# Tuning a minibinder against a Sulfolobaceae COQ10 START domain protein

The surface this binder covers has a hydrophobic stretch of methionines and aromatic rings, a neighbouring phenylalanine-proline loop, and a rim rich in lysine, arginine and histidine. It belongs to the coenzyme Q-binding protein COQ10 START domain-containing protein from Sulfolobaceae.

Target sequence, possibly one domain of the protein: MARFQVDYELKCDRNEVLNKLKDIRSIPTYWKGTRELQVISDDGKVAYAKVRFAFPASGKVRITRLDDGIRMDYLEGPFTGYQETLVGTEKIVSTWDVKFNWMFKMMEKKNVEHFKEGTKHALMRLQGIEVQP

Starting binder, 66 residues: NNLSPGEREENAFRDELYGDFQKLRAAFRARARRDRTGAFQAEARQFEREFRVFERAYRAEVARTQ

In silico complex, binder last:
Amino acid sequence: MARFQVDYELKCDRNEVLNKLKDIRSIPTYWKGTRELQVISDDGKVAYAKVRFAFPASGKVRITRLDDGIRMDYLEGPFTGYQETLVGTEKIVSTWDVKFNWMFKMMEKKNVEHFKEGTKHALMRLQGIEVQP
Amino acid sequence: NNLSPGEREENAFRDELYGDFQKLRAAFRARARRDRTGAFQAEARQFEREFRVFERAYRAEVARTQ
């Protein structure tokens, strides 16, 4: 079980960030660890999708739009659990609680460090802040 | 090439992860020669099966991003 949180200062309009988060098809444009998101169903609140990850693996996700963010439940794939991204008045906070499958758990520390860095970069890209190479 | 910095970063991690799994494969193979217990032999066989699935996906992903 890997549990961690990443935050980043809110630098732009809160509603613009919320709108982009809730535009779930835009996720691969800022969350680069997610190569593809194929929406299967979307009722405006809850969406189900297939994902293709960069390291590579495929999975299934349920995305719930919240008043102040989104929640992604990873239903199957190289890891299961959730991440939840909430936009406050001064910062954006992404909370992760995931379990890696047997093989990927062997590299859990390295995976967690990559997820933390990838999340920080995603929160920056979400606000139009350039991530330096 | 037209890859964004973020795409390059993810490709670098993908390649490093593959290399780490290759090292782990070698370690499992080396220990399997010494540790003849049924429990470890079963674990080593399972790693081989999982690694081959991952390796196939990895090669397809590399070809897709060429």

The binder lays two helices across this surface. The first runs from the target's Lys32 and His114 toward its Met106 and Met107, and the second returns past the target's Trp102 and Pro56 to its Arg35 and Arg52.

All structures and binding outcomes here are computed predictions, not measurements. Each candidate is built on the running best, initially the starting binder.

## 1. Glu16Asp and Glu61Arg

With Glu16Asp and Glu61Arg in place, the binder is predicted to roughly match the running best. On the first helix, Asp16 keeps the salt bridge to target Lys110. On the second, Arg61 gives up salt bridges to target Arg35 and Arg52 and puts positive charge beside them. Its new hydrogen bonds to the target backbone at Phe53, Ala54 and Ala57 may compensate. Neither change is kept.

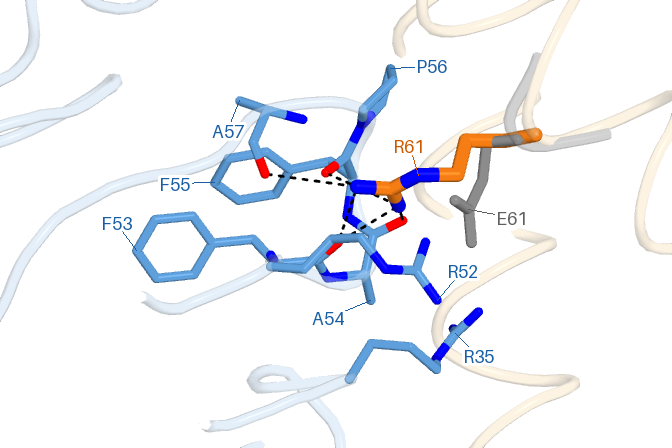
Glu61Arg near target Arg35, Arg52 and Pro56, with the old side chain gray, the new one orange and target residues blue. In every panel, a dashed line is a polar contact in that particular model; the discussion ignores those that don't recur across predictions.

## 2. Leu17Phe and Asp20Gln

Leu17Phe plus Asp20Gln versus the running best: much weaker in the prediction. Phe17 retains the leucine's contacts with target Phe55, Phe104 and Met107 and also reaches Asn111, while Gln20 touches target Lys110 without the former salt bridge. Binder Glu10, Phe13 and Glu16 all lose some packing, so the larger ring may be crowding the first helix, though the lost charge could contribute.

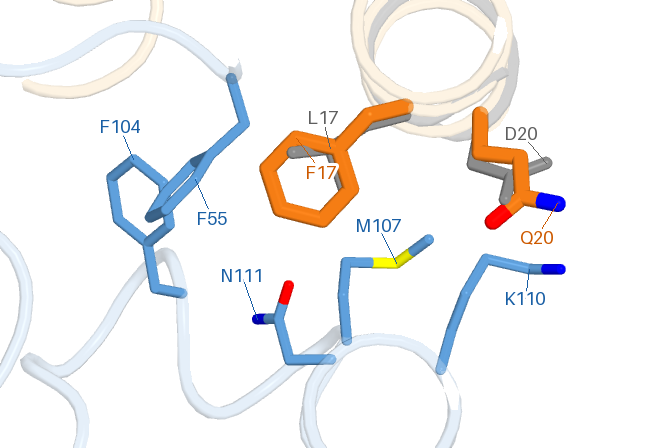
Leu17Phe and Asp20Gln with target Phe55, Phe104, Met107, Lys110 and Asn111.

## 3. Asn11Gln and Glu50Gln

Within the binder, the Asn11Gln and Glu50Gln changes decrease its predicted affinity for the target. Asn11 hydrogen-bonds to target Arg35, whereas the longer glutamine finds no lasting partner. Gln50 rests against target Trp102 and Met103 just as the glutamate does. The missing hydrogen bond is a plausible cause, but neutralizing position 50 may also cost something.

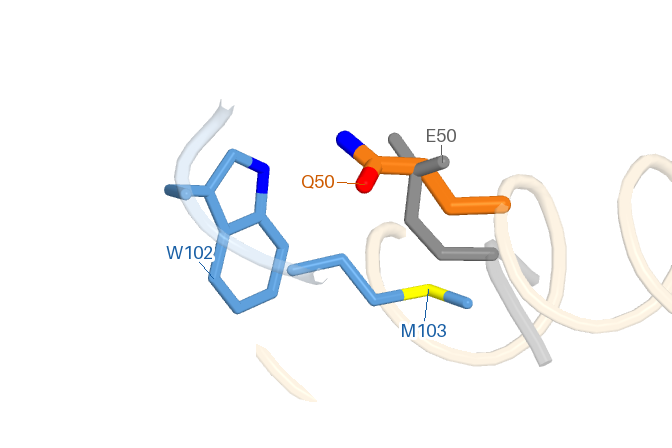
Glu50Gln beside target Trp102 and Met103.

## 4. Glu7Asp and Phe21Tyr

With Glu7Asp and Phe21Tyr, the modelled association with the target seems to improve. Glu7 only grazes target Arg35, but Asp7 forms a salt bridge with target Lys32 and a backbone hydrogen bond to Arg35. Tyr21 preserves the ring's packing against target Met103 and Met107 and adds a hydrogen bond to the Met103 backbone. Either change could explain the gain, and both carry forward.

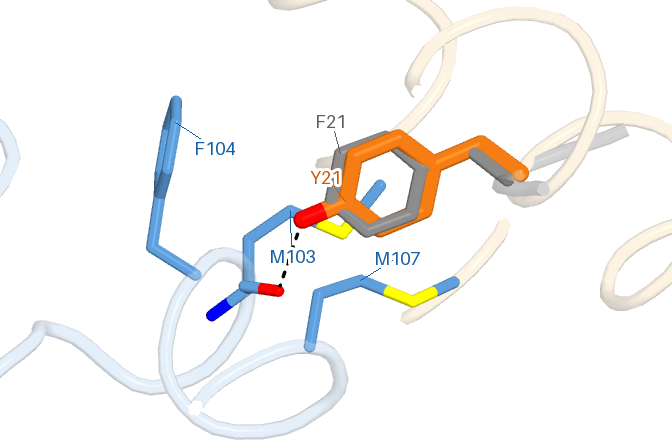
Phe21Tyr among target Met103, Phe104 and Met107.

## 5. Glu10Arg and Tyr58Val

Bottom line on Glu10Arg with Tyr58Val: poorer predicted binding. Arg10 trades the hydrogen bond to target His114 for bonds to the target backbone at Pro28, Lys32 and Thr34. It also brings positive charge close to that lysine, which may be why binder Asp7 loses its salt bridge there. Val58 still touches target Pro56, although it offers less surface than tyrosine.

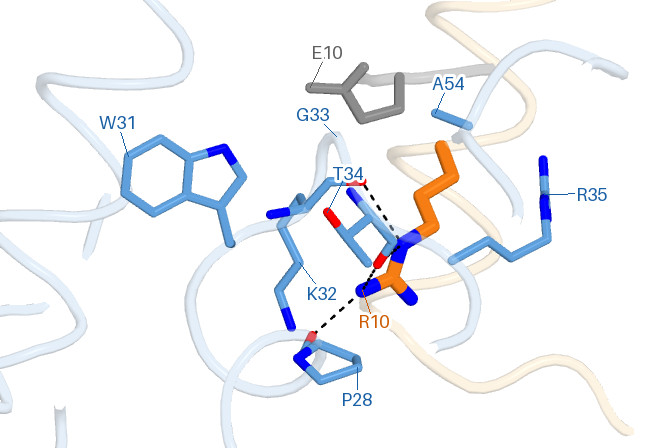
Glu10Arg with target Pro28, Lys32, Thr34 and Arg35.

## 6. Phe54Gln and Tyr58Leu

With Phe54Gln and Tyr58Leu in place, the binder is predicted to fall far short of the running best. Both original rings lie against target Pro56. Gln54 retains only target Phe104, Leu58 scarcely reaches the proline, and binder Phe13 loses target Phe55. Aromatic faces pack well against proline, so removing them together probably leaves this loop poorly covered.

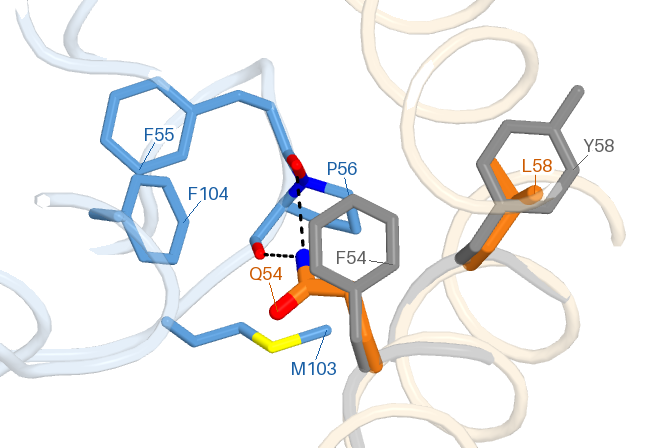
Phe54Gln and Tyr58Leu around target Phe55, Pro56, Met103 and Phe104.

## 7. Glu9Gln and Phe47Arg

Glu9Gln plus Phe47Arg versus the running best: weaker, as modelled. Position 9 goes from marginal contact to a hydrogen bond with target Glu117. Phe47 spans target Trp102, Met103 and Met106, but Arg47 holds only the tryptophan, and binder Leu24 and Phe28 lose methionine contacts too. Thinner hydrophobic packing likely outweighs the new bond.

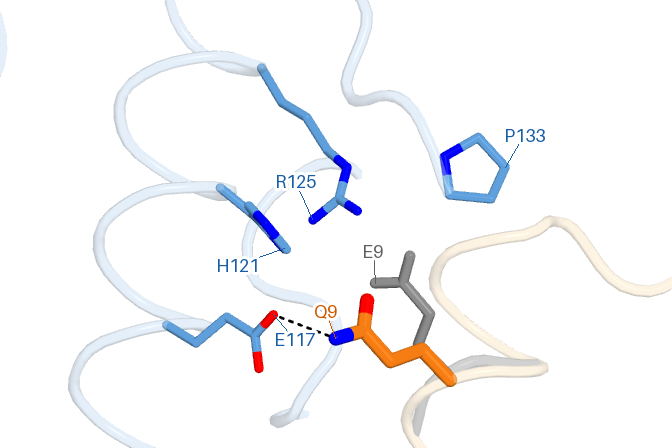
Glu9Gln near target Glu117, His121 and Arg125.

## 8. Glu43Arg and Glu61Ala

The Glu43Arg and Glu61Ala changes leave the binder's predicted affinity essentially unaltered. Position 43 loses only a glancing contact with target Trp102. Ala61 cannot form the glutamate's salt bridges to target Arg35 and Arg52, which suggests those bridges add little net benefit, as is common where water competes for charges. The running best stays.

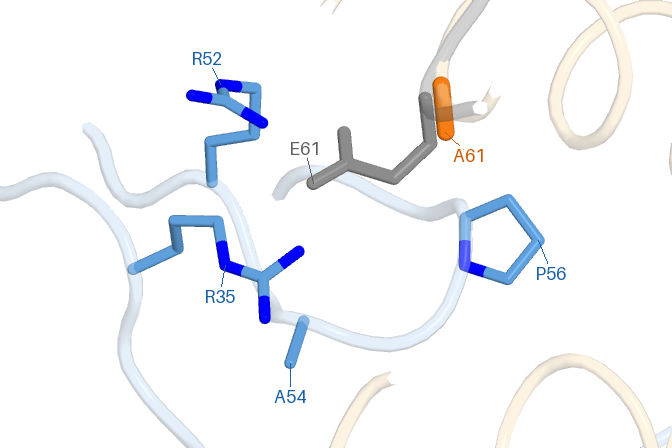
Glu61Ala facing target Arg35, Arg52 and Pro56.

## 9. Phe13Tyr and Glu16Met

With Phe13Tyr and Glu16Met, the computed association seems to hold. Tyr13 stays against target Phe55, Lys110 and His114 and adds hydrogen bonds to target Asn111 and the Lys110 backbone. Met16 gives up the salt bridge to that lysine. The gain and loss may cancel, or both may be small. Neither change carries forward.

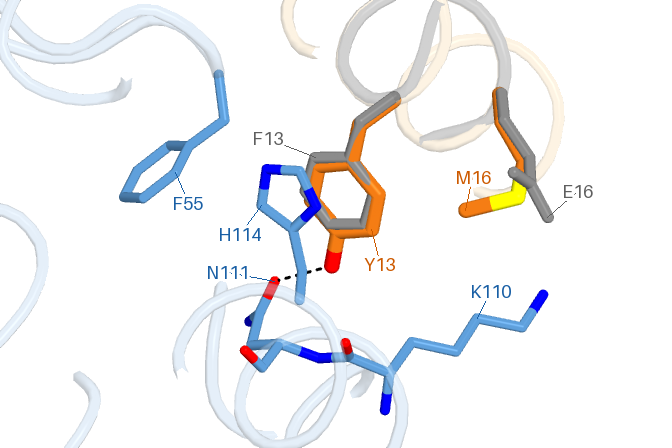
Phe13Tyr and Glu16Met with target Phe55, Lys110, Asn111 and His114.

## 10. Asp20Glu and Arg64Glu

Bottom line on Asp20Glu with Arg64Glu: predicted binding is about the same. The longer Glu20 touches target Met107 and Lys110 but no longer forms the salt bridge. Glu64 turns a like-charge encounter with target Arg52 into a salt bridge. This looks like an even exchange between the helices, and the running best is unchanged.

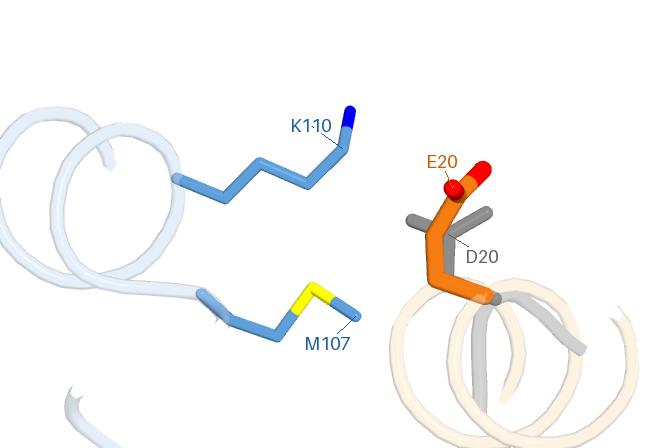
Asp20Glu beside target Met107 and Lys110.

## 11. Glu10Met and Glu43Asp

With Glu10Met and Glu43Asp in place, the binder is expected to underperform the running best by a wide margin. Met10 still lies on target Lys32, Gly33 and Ala54 but loses target His114, hydrogen bond included. Binder Phe13 also slips off target Lys110 and Asn111. Position 43 remains peripheral, so suspicion falls mainly on losing Glu10.

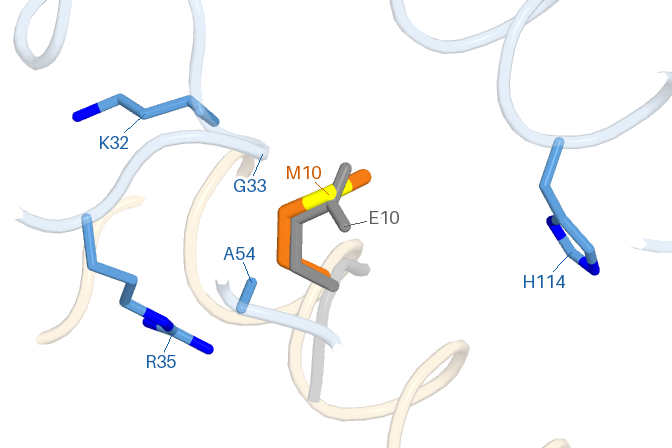
Glu10Met with target Lys32, Gly33, Ala54 and His114.

## 12. Phe54Leu and Ala57Met

Phe54Leu plus Ala57Met versus the running best: about equivalent in the prediction. Leu54 only brushes target Pro56 and Phe104, where the ring packs properly. Binder Met57 keeps the alanine's contact with target Pro56 and extends to the target's Ala57 and Ser58, perhaps making up the difference. Neither change is retained.

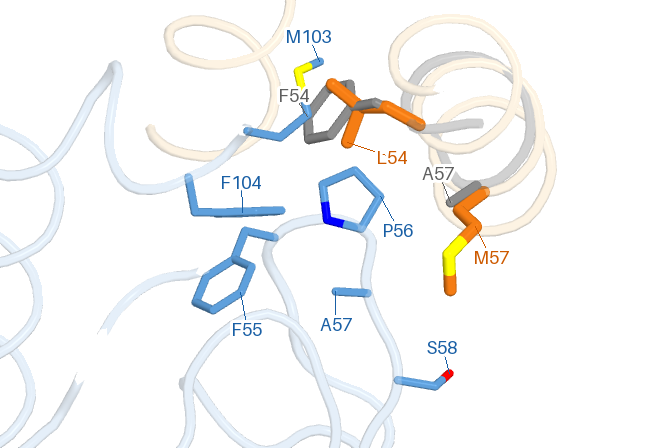
Phe54Leu and Ala57Met near target Pro56, Ala57, Ser58 and Phe104.

## 13. Gly6Asp and Arg64His

Within the binder, the Gly6Asp and Arg64His changes lower its computed affinity. Gly6 skims target Lys32 and Arg125, while Asp6 has no stable partner, and neighbouring binder Asp7 loses its bonds to target Lys32 and Arg35. His64 stays against target Arg52 without the like-charge pairing. The disturbance around Asp7 seems the likelier cause.

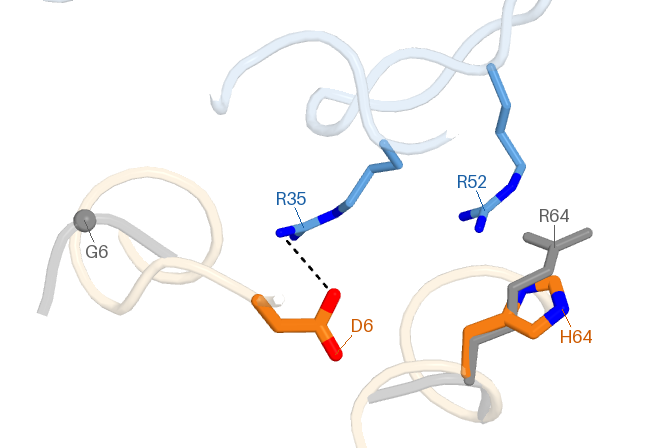
Gly6Asp and Arg64His with target Arg35 and Arg52, the old binder overlaid on the new pose.

## 14. Gln46Arg and Glu61Asp

With Gln46Arg and Glu61Asp, the predicted association seems to improve. Arg46 lies on target Trp102, as the glutamine does. Asp61 keeps the salt bridges to target Arg35 and Arg52 and now packs against Arg35, as does binder Thr65. A cation may suit the tryptophan ring, or the shorter acid may seat the helix more snugly, but their effects cannot be separated. Both changes join the running best.

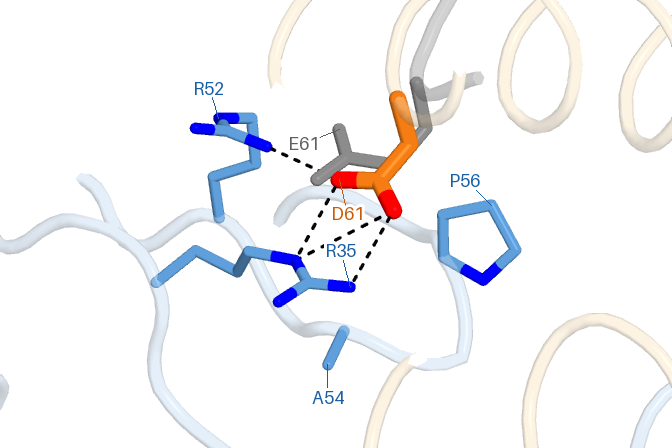
Glu61Asp beside target Arg35, Arg52 and Pro56.

## 15. Ser4Asn and Phe47Leu

Bottom line on Ser4Asn with Phe47Leu: much poorer predicted binding. Position 4, in a binder loop, hardly meets target Lys32 either way. Leu47 keeps target Trp102 but loses Met103 and Met106, and binder Arg46 comes off the tryptophan. Arginine at 47 loses the same methionines, suggesting that this site needs the ring's reach and that hydrophobicity alone is insufficient.

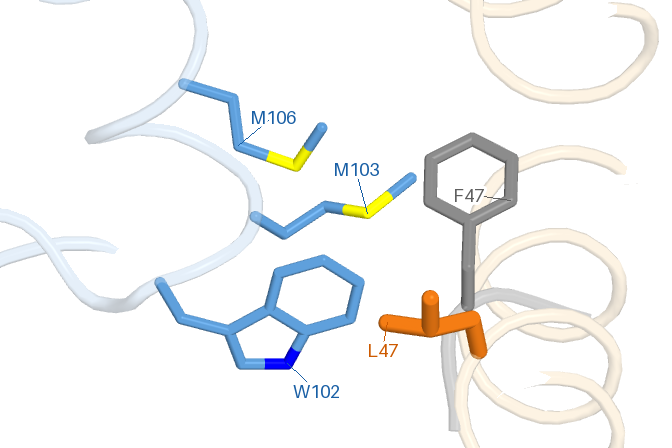
Phe47Leu with target Trp102, Met103 and Met106.

## 16. Arg14Gln and Asp61Trp

With Arg14Gln and Asp61Trp in place, the modelled binder greatly underperforms the running best. Gln14 removes a positive charge near target Arg35 and touches target Phe55. Trp61 lies on target Ala54 and Pro56 without salt bridges, and distant binder Glu9 loses its bonds to target His121 and Arg125. Since alanine and arginine appear tolerated at 61, tryptophan's bulk or the loss of Arg14 is a likelier cause than the missing acid alone.

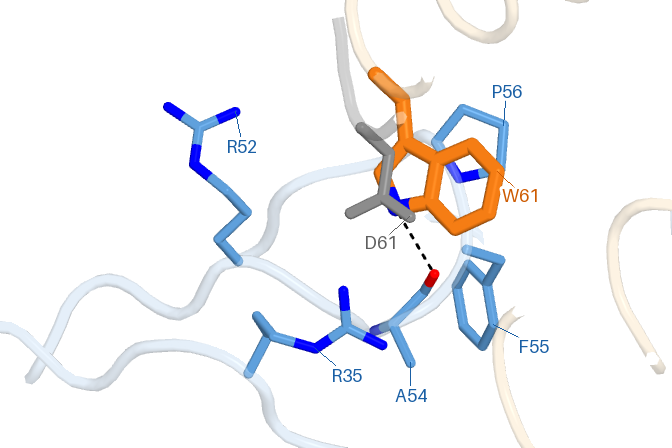
Asp61Trp near target Arg35, Arg52, Ala54 and Pro56.

## 17. Arg14Phe and Tyr58Glu

Arg14Phe plus Tyr58Glu versus the running best: predicted to be far weaker. Phe14 replaces the charge near target Arg35 with packing on target Lys32, Gly33, Arg35 and Ala54. Glu58 swaps a faint touch on target Pro56 for salt bridges to Arg35 and Arg52. However, the whole binder shifts, its N-terminus meeting the target's tail while its Asp7 loses target Lys32 and its Glu9 loses a bond to target His121. The local gains apparently fail to repay that displacement.

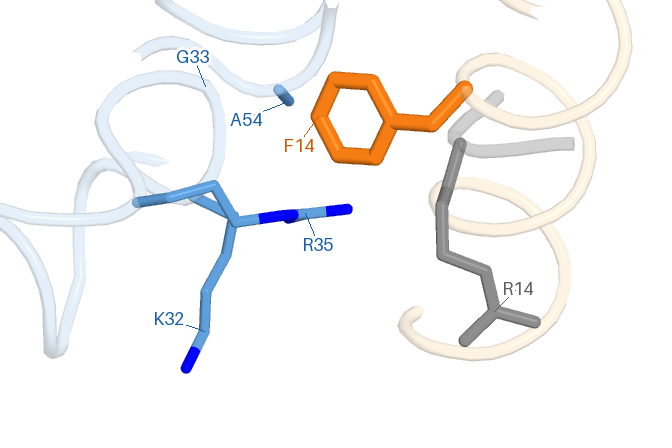
Arg14Phe with target Lys32, Gly33, Arg35 and Ala54, the old binder overlaid on the new pose.

## 18. Tyr21Trp and Glu50Gln

The Tyr21Trp and Glu50Gln changes sharply decrease the binder's predicted affinity. Trp21 still contacts target Met103 and Met107 but lacks the tyrosine's hydrogen bond to the Met103 backbone, which may account for part of the drop. Gln50 again keeps its contacts with target Trp102 and Met103, yet both candidates containing it lose, so it may carry a cost that contacts do not explain.

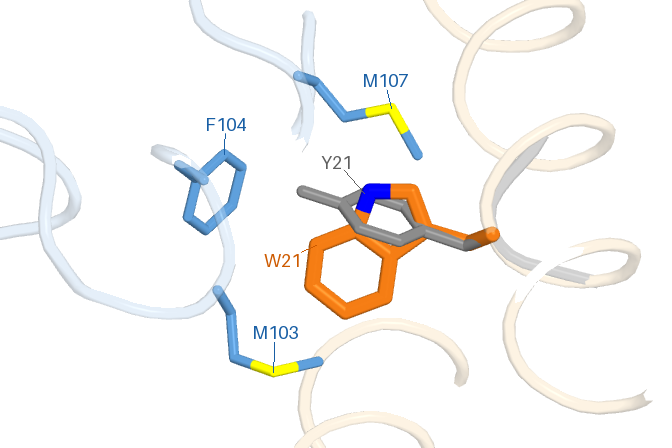
Tyr21Trp among target Met103, Phe104 and Met107.

## What this target wants from a binder

The best design is candidate 14, which carries Glu7Asp, Phe21Tyr, Gln46Arg and Glu61Asp. It is predicted to bind far better than the start, with a confidently modelled interface.

Final sequence: NNLSPGDREENAFRDELYGDYQKLRAAFRARARRDRTGAFQAEARRFEREFRVFERAYRADVARTQ

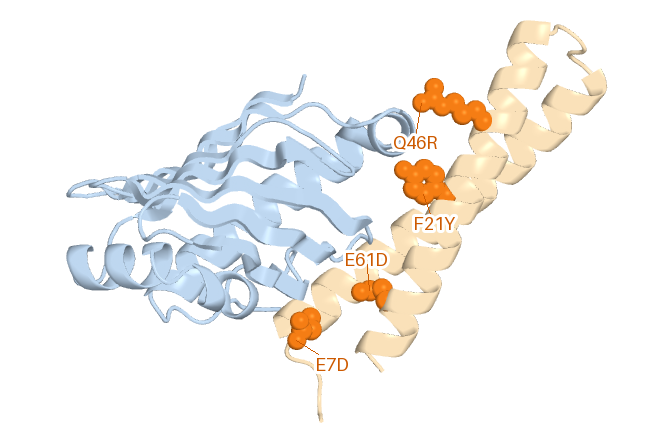
The final complex, with the target pale blue, the binder pale orange and side chains that differ from the start as orange spheres.

Because the changes come in pairs, preferences at single positions are inferences. In the hydrophobic centre, the predictions favor binder Phe47 across target Trp102, Met103 and Met106, binder Tyr21 bonded to the target's Met103 backbone, and binder Leu17 against target Phe55 and Met107. Target Pro56 seems to want nonpolar cover from binder positions 54, 57 and 58.

On the rim, they favor binder Asp7 at target Lys32, binder Glu10 at target His114 and binder Asn11 at target Arg35. Binder Asp61 by the target's arginines does well together with binder Arg46 on target Trp102. Salt bridges from binder positions 16, 20 and 61 appear more negotiable.

The predictions argue against replacing the binder's Phe47 or Glu10, stripping both rings from 54 and 58, or putting bulkier aromatics at 17, 21 or 61. Candidates that replace binder Arg14, Glu50 or Tyr58 also consistently fare worse. Above all, the predictions favor changes that add a contact while leaving both helices seated.